# Minibinder variants against a bacterial secondary thiamine-phosphate synthase enzyme

Target, secondary thiamine-phosphate synthase enzyme: MVLVSAMHITAGIWVNDAEDGLIADIDDWLEKLAPFRRDYRHHRTGETNGDAHLKSLLVHHEVIIPVTAGKLDFGPWQEVYYAEFDGRRPKRVIIKAMGE

Starting binder: RREWRVRVRGRRRRRLRRSRSASRRTRIGRIRLSLDGDVLGIEASEFAILSAEPTTDERGDLTIVLELVPADAV

Modelled complex:
């Protein structure tokens, strides 16, 4: 199997369709659920990224892709996405191939 | 003995335009993965791959540490 893991609490990884309208819908949906705003309690630490933490929590930070007959076993229209929710700094992503 | 081969392809550095989604901090892109024999292919869209460091452990498990940044951040 292959693990894909974002090694940061304000980034996310998920699997879905690669249609541009759906990507925009997901972005809008995440913003509706965890809107950008300045008054999150987390901002008492001096941060401005409370929404990014919540968005990451909603989508999670890792996925596992099965390997079947020596190939990655994606269902129809499954694509792996990475999202940066908190700015423009480099972040680590680990990809790990495990097992046979 | 299994030896992994890794092929990494980053998106060419280009100036990106804002998406219709107006979140100023959010950038979303695909990480395309392929496996062909002992070759693992990795391609990122919307993100620059600053580094990719593959290692194989004693069990033959492959670990790749990528460093990603939004392509418009550089």
């Amino acid at each position: 199997m292959v693990l894909v893991s974002a090694m940061h609490i304000t980034a996310g990884i998920w699997v879905n369709d690669a249609e541009d309208g759906l990507i925009a819908d997901i972005d809008d949906w995440l913003e509706k659920l965890a809107p950008f705003r300045r008054d999150y309690r987390h901002h008492r630490t001096g941060e401005t990224n409370g929404d990014a933490h919540l968005k990451s929590l909603l989508v999670h930070h890792e996925v596992i892709i099965p390997v079947t007959a020596g190939k990655l076993d994606f269902g129809p229209w499954q694509e792996v996405y990475y999202a940066e929710f908190d700015g423009r700094r480099p972040k680590r992503v680990i990809i790990k191939a495990m097992g046979e | 003995r299994r030896e992994w081969r890794v092929r990494v392809r980053g998106r060419r550095r280009r100036r990106l335009r804002r998406s219709r989604s107006a979140s100023r901090r959010t950038r979303i892109g695909r990480i395309r993965l392929s496996l062909d024999g002992d070759v693992l292919g990795i391609e990122a869209s919307e993100f620059a791959i600053l580094s990719a460091e593959p290692t194989t452990d004693e069990r033959g498990d492959l670990t790749i540490v990528l460093e990603l940044v939004p392509a418009d951040a550089v």

All structures here were predicted, and the binding outcomes were computed from their interfaces rather than measured.

## The paired strands and their neighbours

R27M/G29M/L66W, made with the starting binder as the template, was predicted to impair binding. All three strand positions kept their backbone hydrogen bonds, to target E84, Y82 and V93 respectively, and M29 added packing against target Y82. W66 lay on target V93 and I95 as the leucine had, while binder I28 lost contact with target Y81. Tryptophan may have been too bulky, but the contacts did not clearly explain the result.

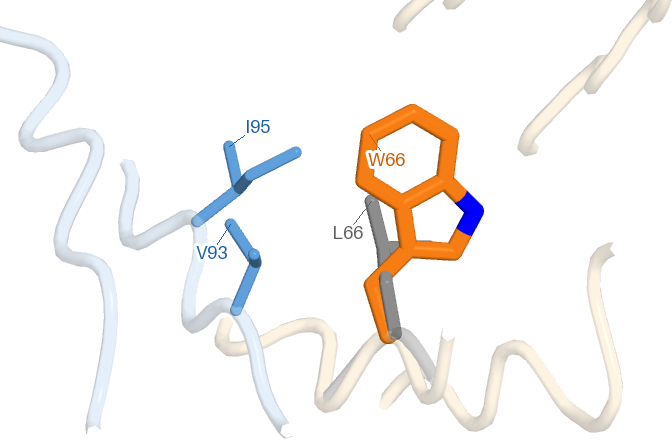
L66W beside target V93 and I95, with the old side chain in gray, the new one in orange and target residues in blue. In every panel, a dashed line is a polar contact in that particular model; the text counts only contacts that most of the models share.

I64K/V65I also impaired predicted binding. K64 kept the backbone hydrogen bond to target I95, and the larger I65 reached target I94. Salt bridges appeared elsewhere, from binder R30 to target E79 and from binder D57 to target K96, without rescuing the variant. One possible cost was placing a charge in an otherwise hydrophobic stretch of strand.

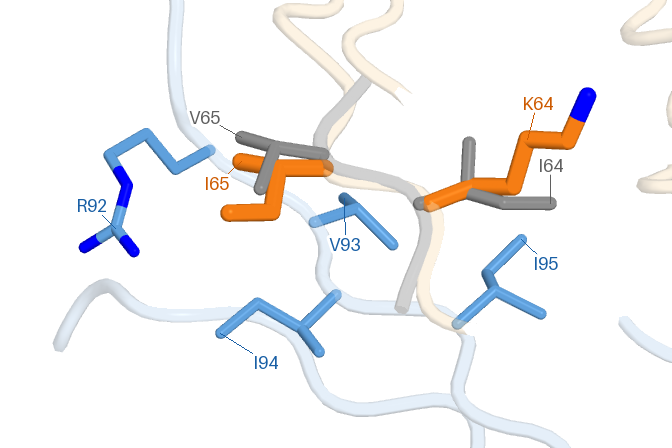
I64K/V65I alongside target R92, V93, I94 and I95.

With S34R/F47V/L68S, binding was again predicted to be impaired. Binder L68 had rested on target Y82 and V93, whereas serine retained only the backbone bond to target K91. V47 still met target Y82 but no longer reached target E84, and position 34 remained peripheral. Shrinking two hydrophobic side chains probably left the surface around target Y82 less well covered.

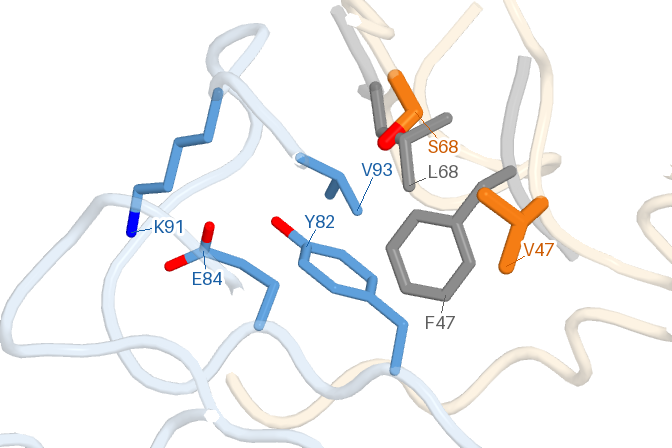
L68S and F47V with target Y82, E84, K91 and V93.

T26E/I42K was predicted to impair binding severely. In the template, loop residue T26 lay against target F85, and strand residue I42 against target I95. The variant could not be placed reliably on the target, so its contacts were unknown. Both mutations brought charge to nonpolar contacts, a plausible penalty because charged groups are costly to remove from water.

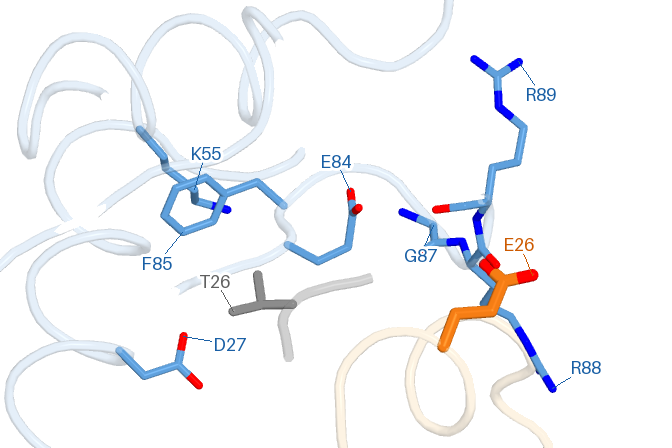
T26E, with the variant overlaid on the template's pose, near target D27, K55, E84, F85 and R88.

For I31V/D61L, the prediction was impaired binding. V31 stayed paired with the backbone of target V80 but fell short of target Y82. Binder D61 had touched target M98 and hydrogen-bonded to the backbone of target G99, and leucine gave up both interactions. Either the lost packing or the lost polar contact could have been responsible.

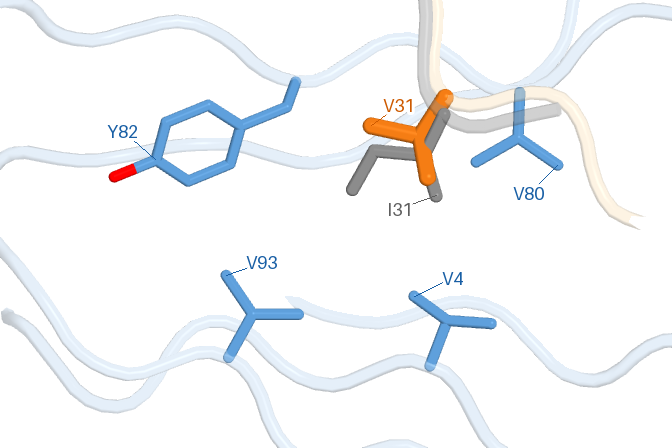
I31V among target V4, V80, Y82 and V93.

## Around target Y81 and Y82

R30G/D36N left predicted binding essentially unchanged. Binder R30 had stretched across target A18, E79 and Y81, and glycine removed that packing. Position 36 only grazed target K71 with either side chain. The arginine therefore appeared to contribute less than its contacts suggested. Neither mutation was kept.

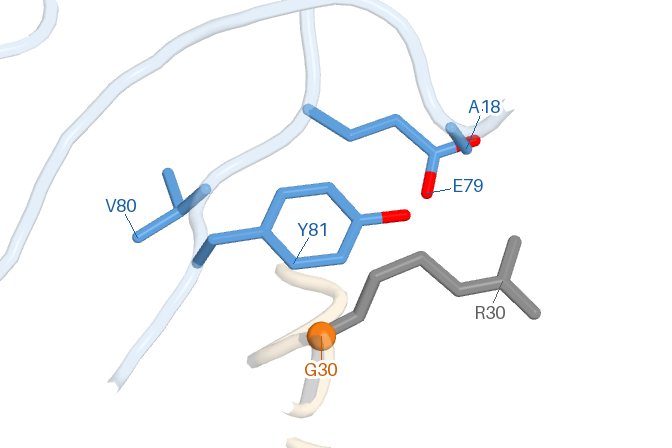
R30G with target A18, E79, V80 and Y81.

F47Y/E67R made no appreciable difference to predicted binding, and the starting binder remained the template. Y47 kept an aromatic ring against target Y82 and added a hydrogen bond to its backbone, but lost the packing on target E84. R67 made only glancing contact with target P90, K91 and R92. Position 47 seemed to accept either aromatic residue.

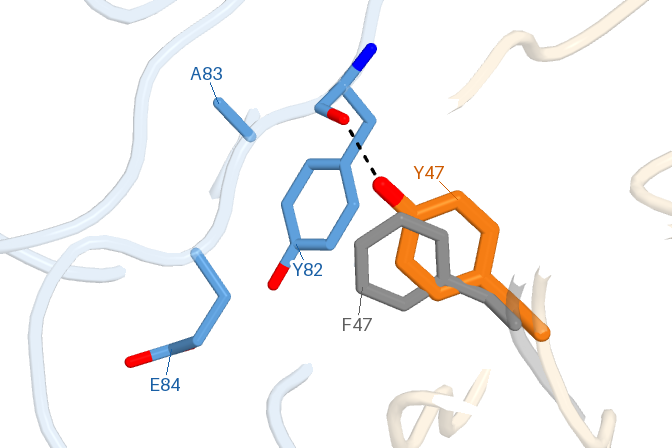
F47Y next to target Y82, A83 and E84.

## The target's C-terminal strand and the loop before it

D61N/I64V was predicted to improve binding and became the template. N61 preserved the contact with target M98 and the hydrogen bond to the backbone of target G99, while V64 stayed paired with target I95. These unchanged contacts did not explain the gain. Asparagine may have helped by removing a negative charge near the target's acidic C-terminus, but its effect could not be separated from that of the valine.

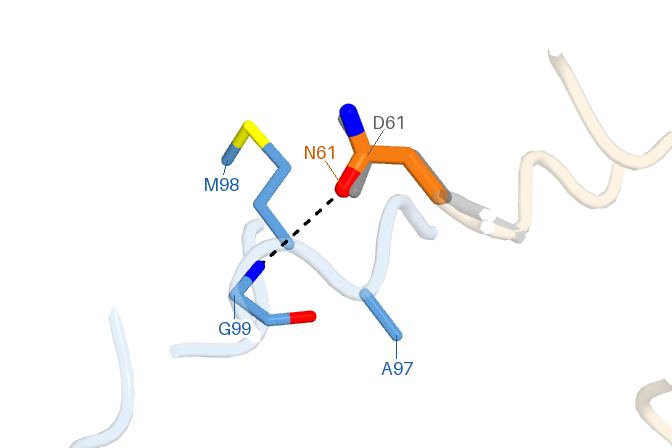
D61N beside target A97, M98 and G99.

On this new template, R25K/I28V/V64R strongly impaired predicted binding. Binder R25 had formed a salt bridge with target D86 and a hydrogen bond with target T48. Lysine, which lacks arginine's broad hydrogen-bonding group, kept only the packing on target F36. V28 exchanged contact with target D27 for target A83. R64 retained its backbone bond but, like the earlier lysine, put charge at a position that may favor a nonpolar residue.

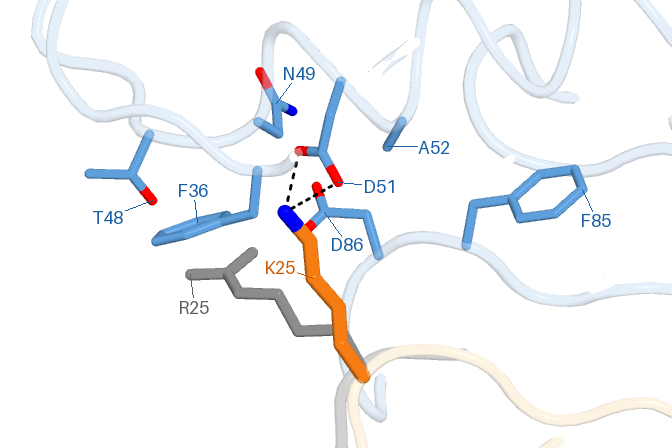
R25K among target residues including F36, T48, N49 and D86.

Binding was predicted to be impaired by R25S/A73D. Serine was too short to maintain the loop's contacts with target F36, T48 and D86. Near the binder's C-terminus, D73 gained a salt bridge with target R88, while elsewhere binder W4 lost contact with target A97. The new charge pair apparently could not make up for the losses, consistent with R25 acting as an anchor.

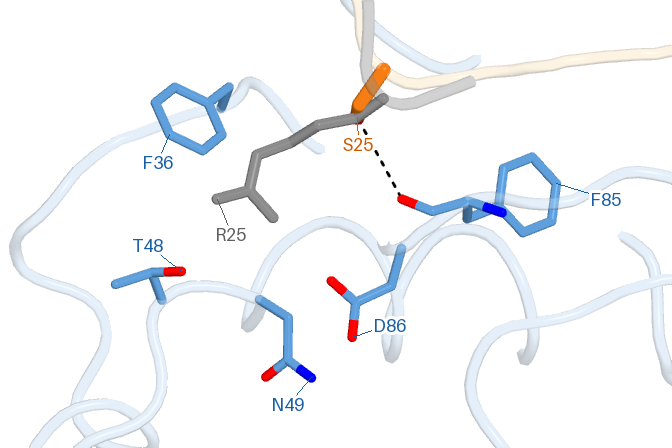
R25S with target F36, T48, N49, F85 and D86.

L62V/L66K produced a large impairment in predicted binding. The backbone bonds to target A97 and V93 both survived, but K66 lost the packing that leucine had made on target V93 and I95. A charged group probably suited this hydrophobic patch poorly, although L62V may have contributed. Intact strand pairing was not enough to preserve the prediction.

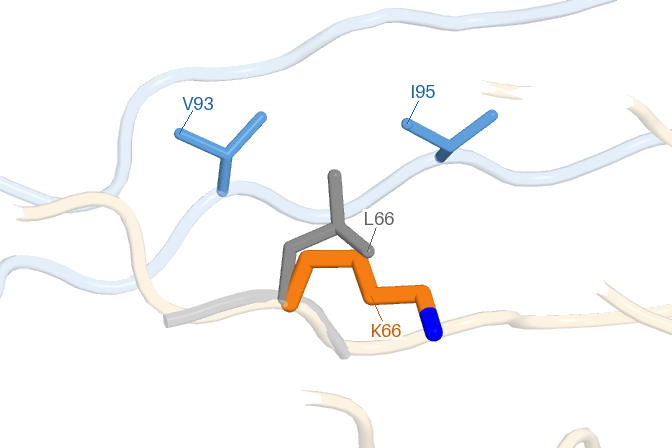
L66K beside target V93 and I95.

L62I/V65W/A73R was predicted to impair binding. Along the strand, I62 gained packing on target A97, and W65 spread over target R92 and I94. However, R73 lost the contact that alanine had made with target R88, possibly through repulsion between the arginines, and binder W4 no longer met target A97. Extra packing along the strand did not yield a net benefit.

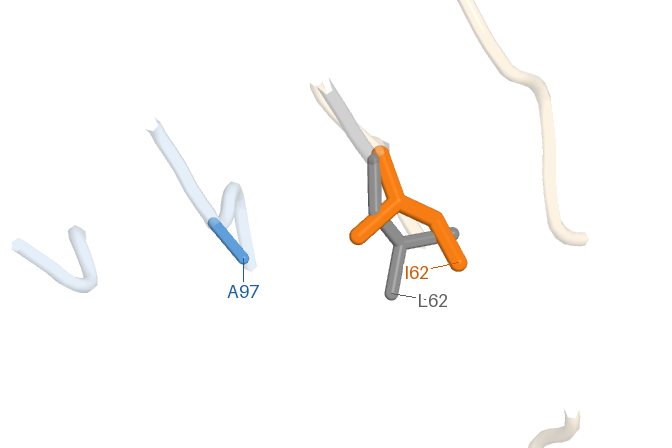
L62I next to target A97.

## Binder residues 26 to 35 and the adjoining sheet

R30P/L35A/I42R sharply impaired predicted binding. R42 lost the isoleucine's contact with target I95. A35 traded packing on target V67 and L72 for a backbone bond to the latter, and P30 touched target A18 and Y81. Both variants with a positive charge at position 42 had now fared very poorly, suggesting a need for a hydrophobic residue there. Neither isolated that change, however, and proline could also have strained its strand.

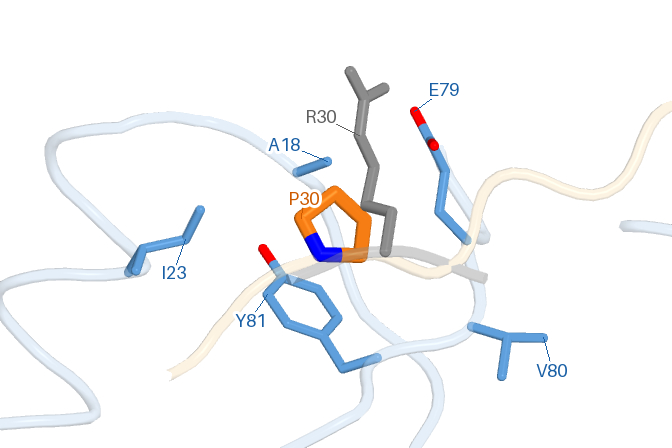
R30P with target A18, I23, E79, V80 and Y81.

The prediction for T26E/R27I was impaired binding. E26 kept contact with target F85 and formed a salt bridge with target K55, but it also sat near the acidic target residues D27, E31 and D51. I27 retained the backbone bond to target E84 and removed a positive charge close to target R88. Repulsion around the glutamate may have outweighed both apparent benefits.

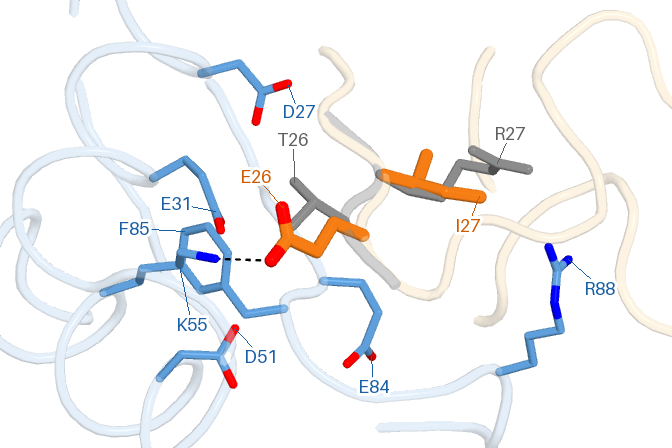
T26E/R27I amid target D27, E31, D51, K55, E84, F85 and R88.

I28H/T63E likewise impaired binding in the prediction. H28 remained against target W14, I23 and D27, added a hydrogen bond to that aspartate, and touched target A83 in place of Y81. E63 gained packing on target I94 and a salt bridge with target K96. The added contacts did not account for the outcome, though the largely hydrophobic site around binder position 28 may have preferred isoleucine to a polar ring.

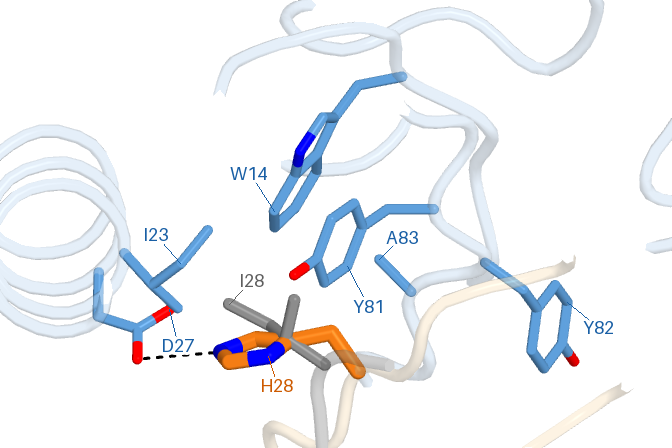
I28H with target W14, I23, D27, Y81, Y82 and A83.

## The rim near target R88 to R92

R11A/A52E/E67Q was predicted to improve binding, and all three mutations were carried into the template. Binder positions 11 and 52 had no persistent contact with the target before or after, and Q67 only brushed target P90, K91 and R92. Elsewhere, binder I31 gained packing on target V80. The benefit may have been indirect, through the binder's fold or charge distribution, and could not be assigned to any one mutation.

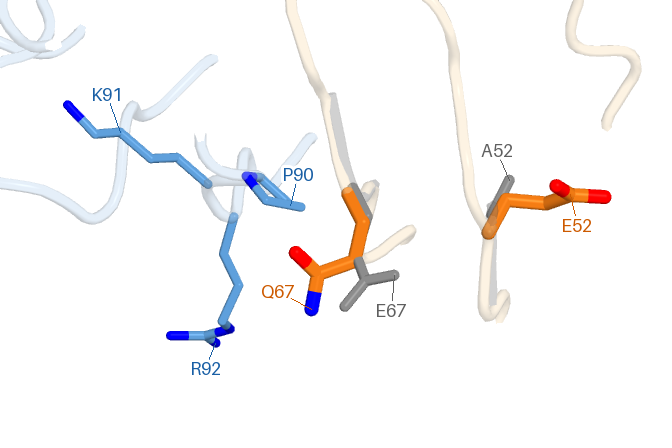
E67Q and A52E, shown with target P90, K91 and R92.

Against that template, L35A/V69I impaired predicted binding. A35 still touched target L72 but no longer reached target V67. I69 added target R88 to its contacts with target R89 and P90, while the backbone of binder D72 lost its hydrogen bond to target R88. Binder W4 and I31 also lost packing on target A97 and V80, respectively. Reduced hydrophobic coverage or a shifted binder tail could have explained the decline.

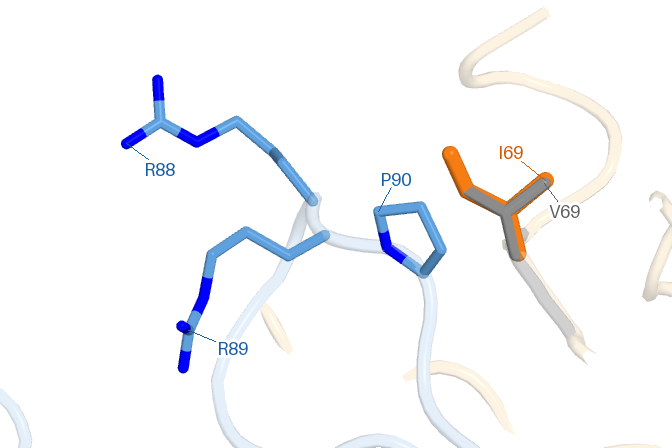
V69I beside target R88, R89 and P90.

## The whole interface

The best design carried R11A/A52E/D61N/I64V/E67Q. Together, these mutations were predicted to improve binding greatly over the starting binder, and the interface was modelled with confidence.

Final binder: RREWRVRVRGARRRRLRRSRSASRRTRIGRIRLSLDGDVLGIEASEFAILSEEPTTDERGNLTVVLQLVPADAV

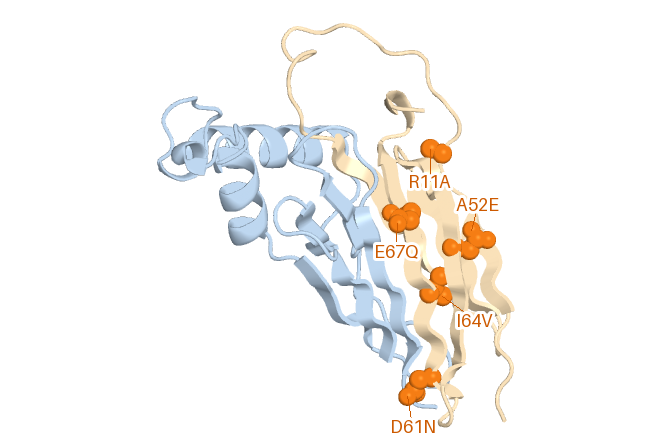
The final complex, with the target in pale blue, the binder in pale orange and side chains that differ from the start as orange spheres.

The predictions favored a binder that paired with two target strands. Binder residues 27, 29 and 31 bonded to the backbone of target E84, Y82 and V80, and binder residues 62, 64, 66 and 68 to that of target A97, I95, V93 and K91. These bonds persisted in many poorer variants, so side chains appeared to decide the differences. Because mutations always came in groups, the preferences at single positions remained inferences.

Hydrophobic residues were favored over target Y82, V93 and I95: isoleucine at binder positions 31 and 42, leucine at 66 and 68, and an aromatic ring at 47. Binder I28 suited target W14 and I23, L35 suited target V67 and L72, and valine suited binder position 64. At the edges, the predictions favored binder R25 for reaching target T48 and D86, an uncharged residue at 26, and a neutral hydrogen-bonding residue such as asparagine at 61. The side chain of binder R30 appeared dispensable.

The predictions argued most strongly against positive charge at binder positions 42, 64 and 66. They also disfavored variants that replaced R25 or shortened the hydrophobic side chains at 28, 31, 35, 47 or 68. New salt bridges and bulkier side chains did not by themselves signal better predicted binding, and the gains came from conservative or peripheral mutations that left the main contacts intact.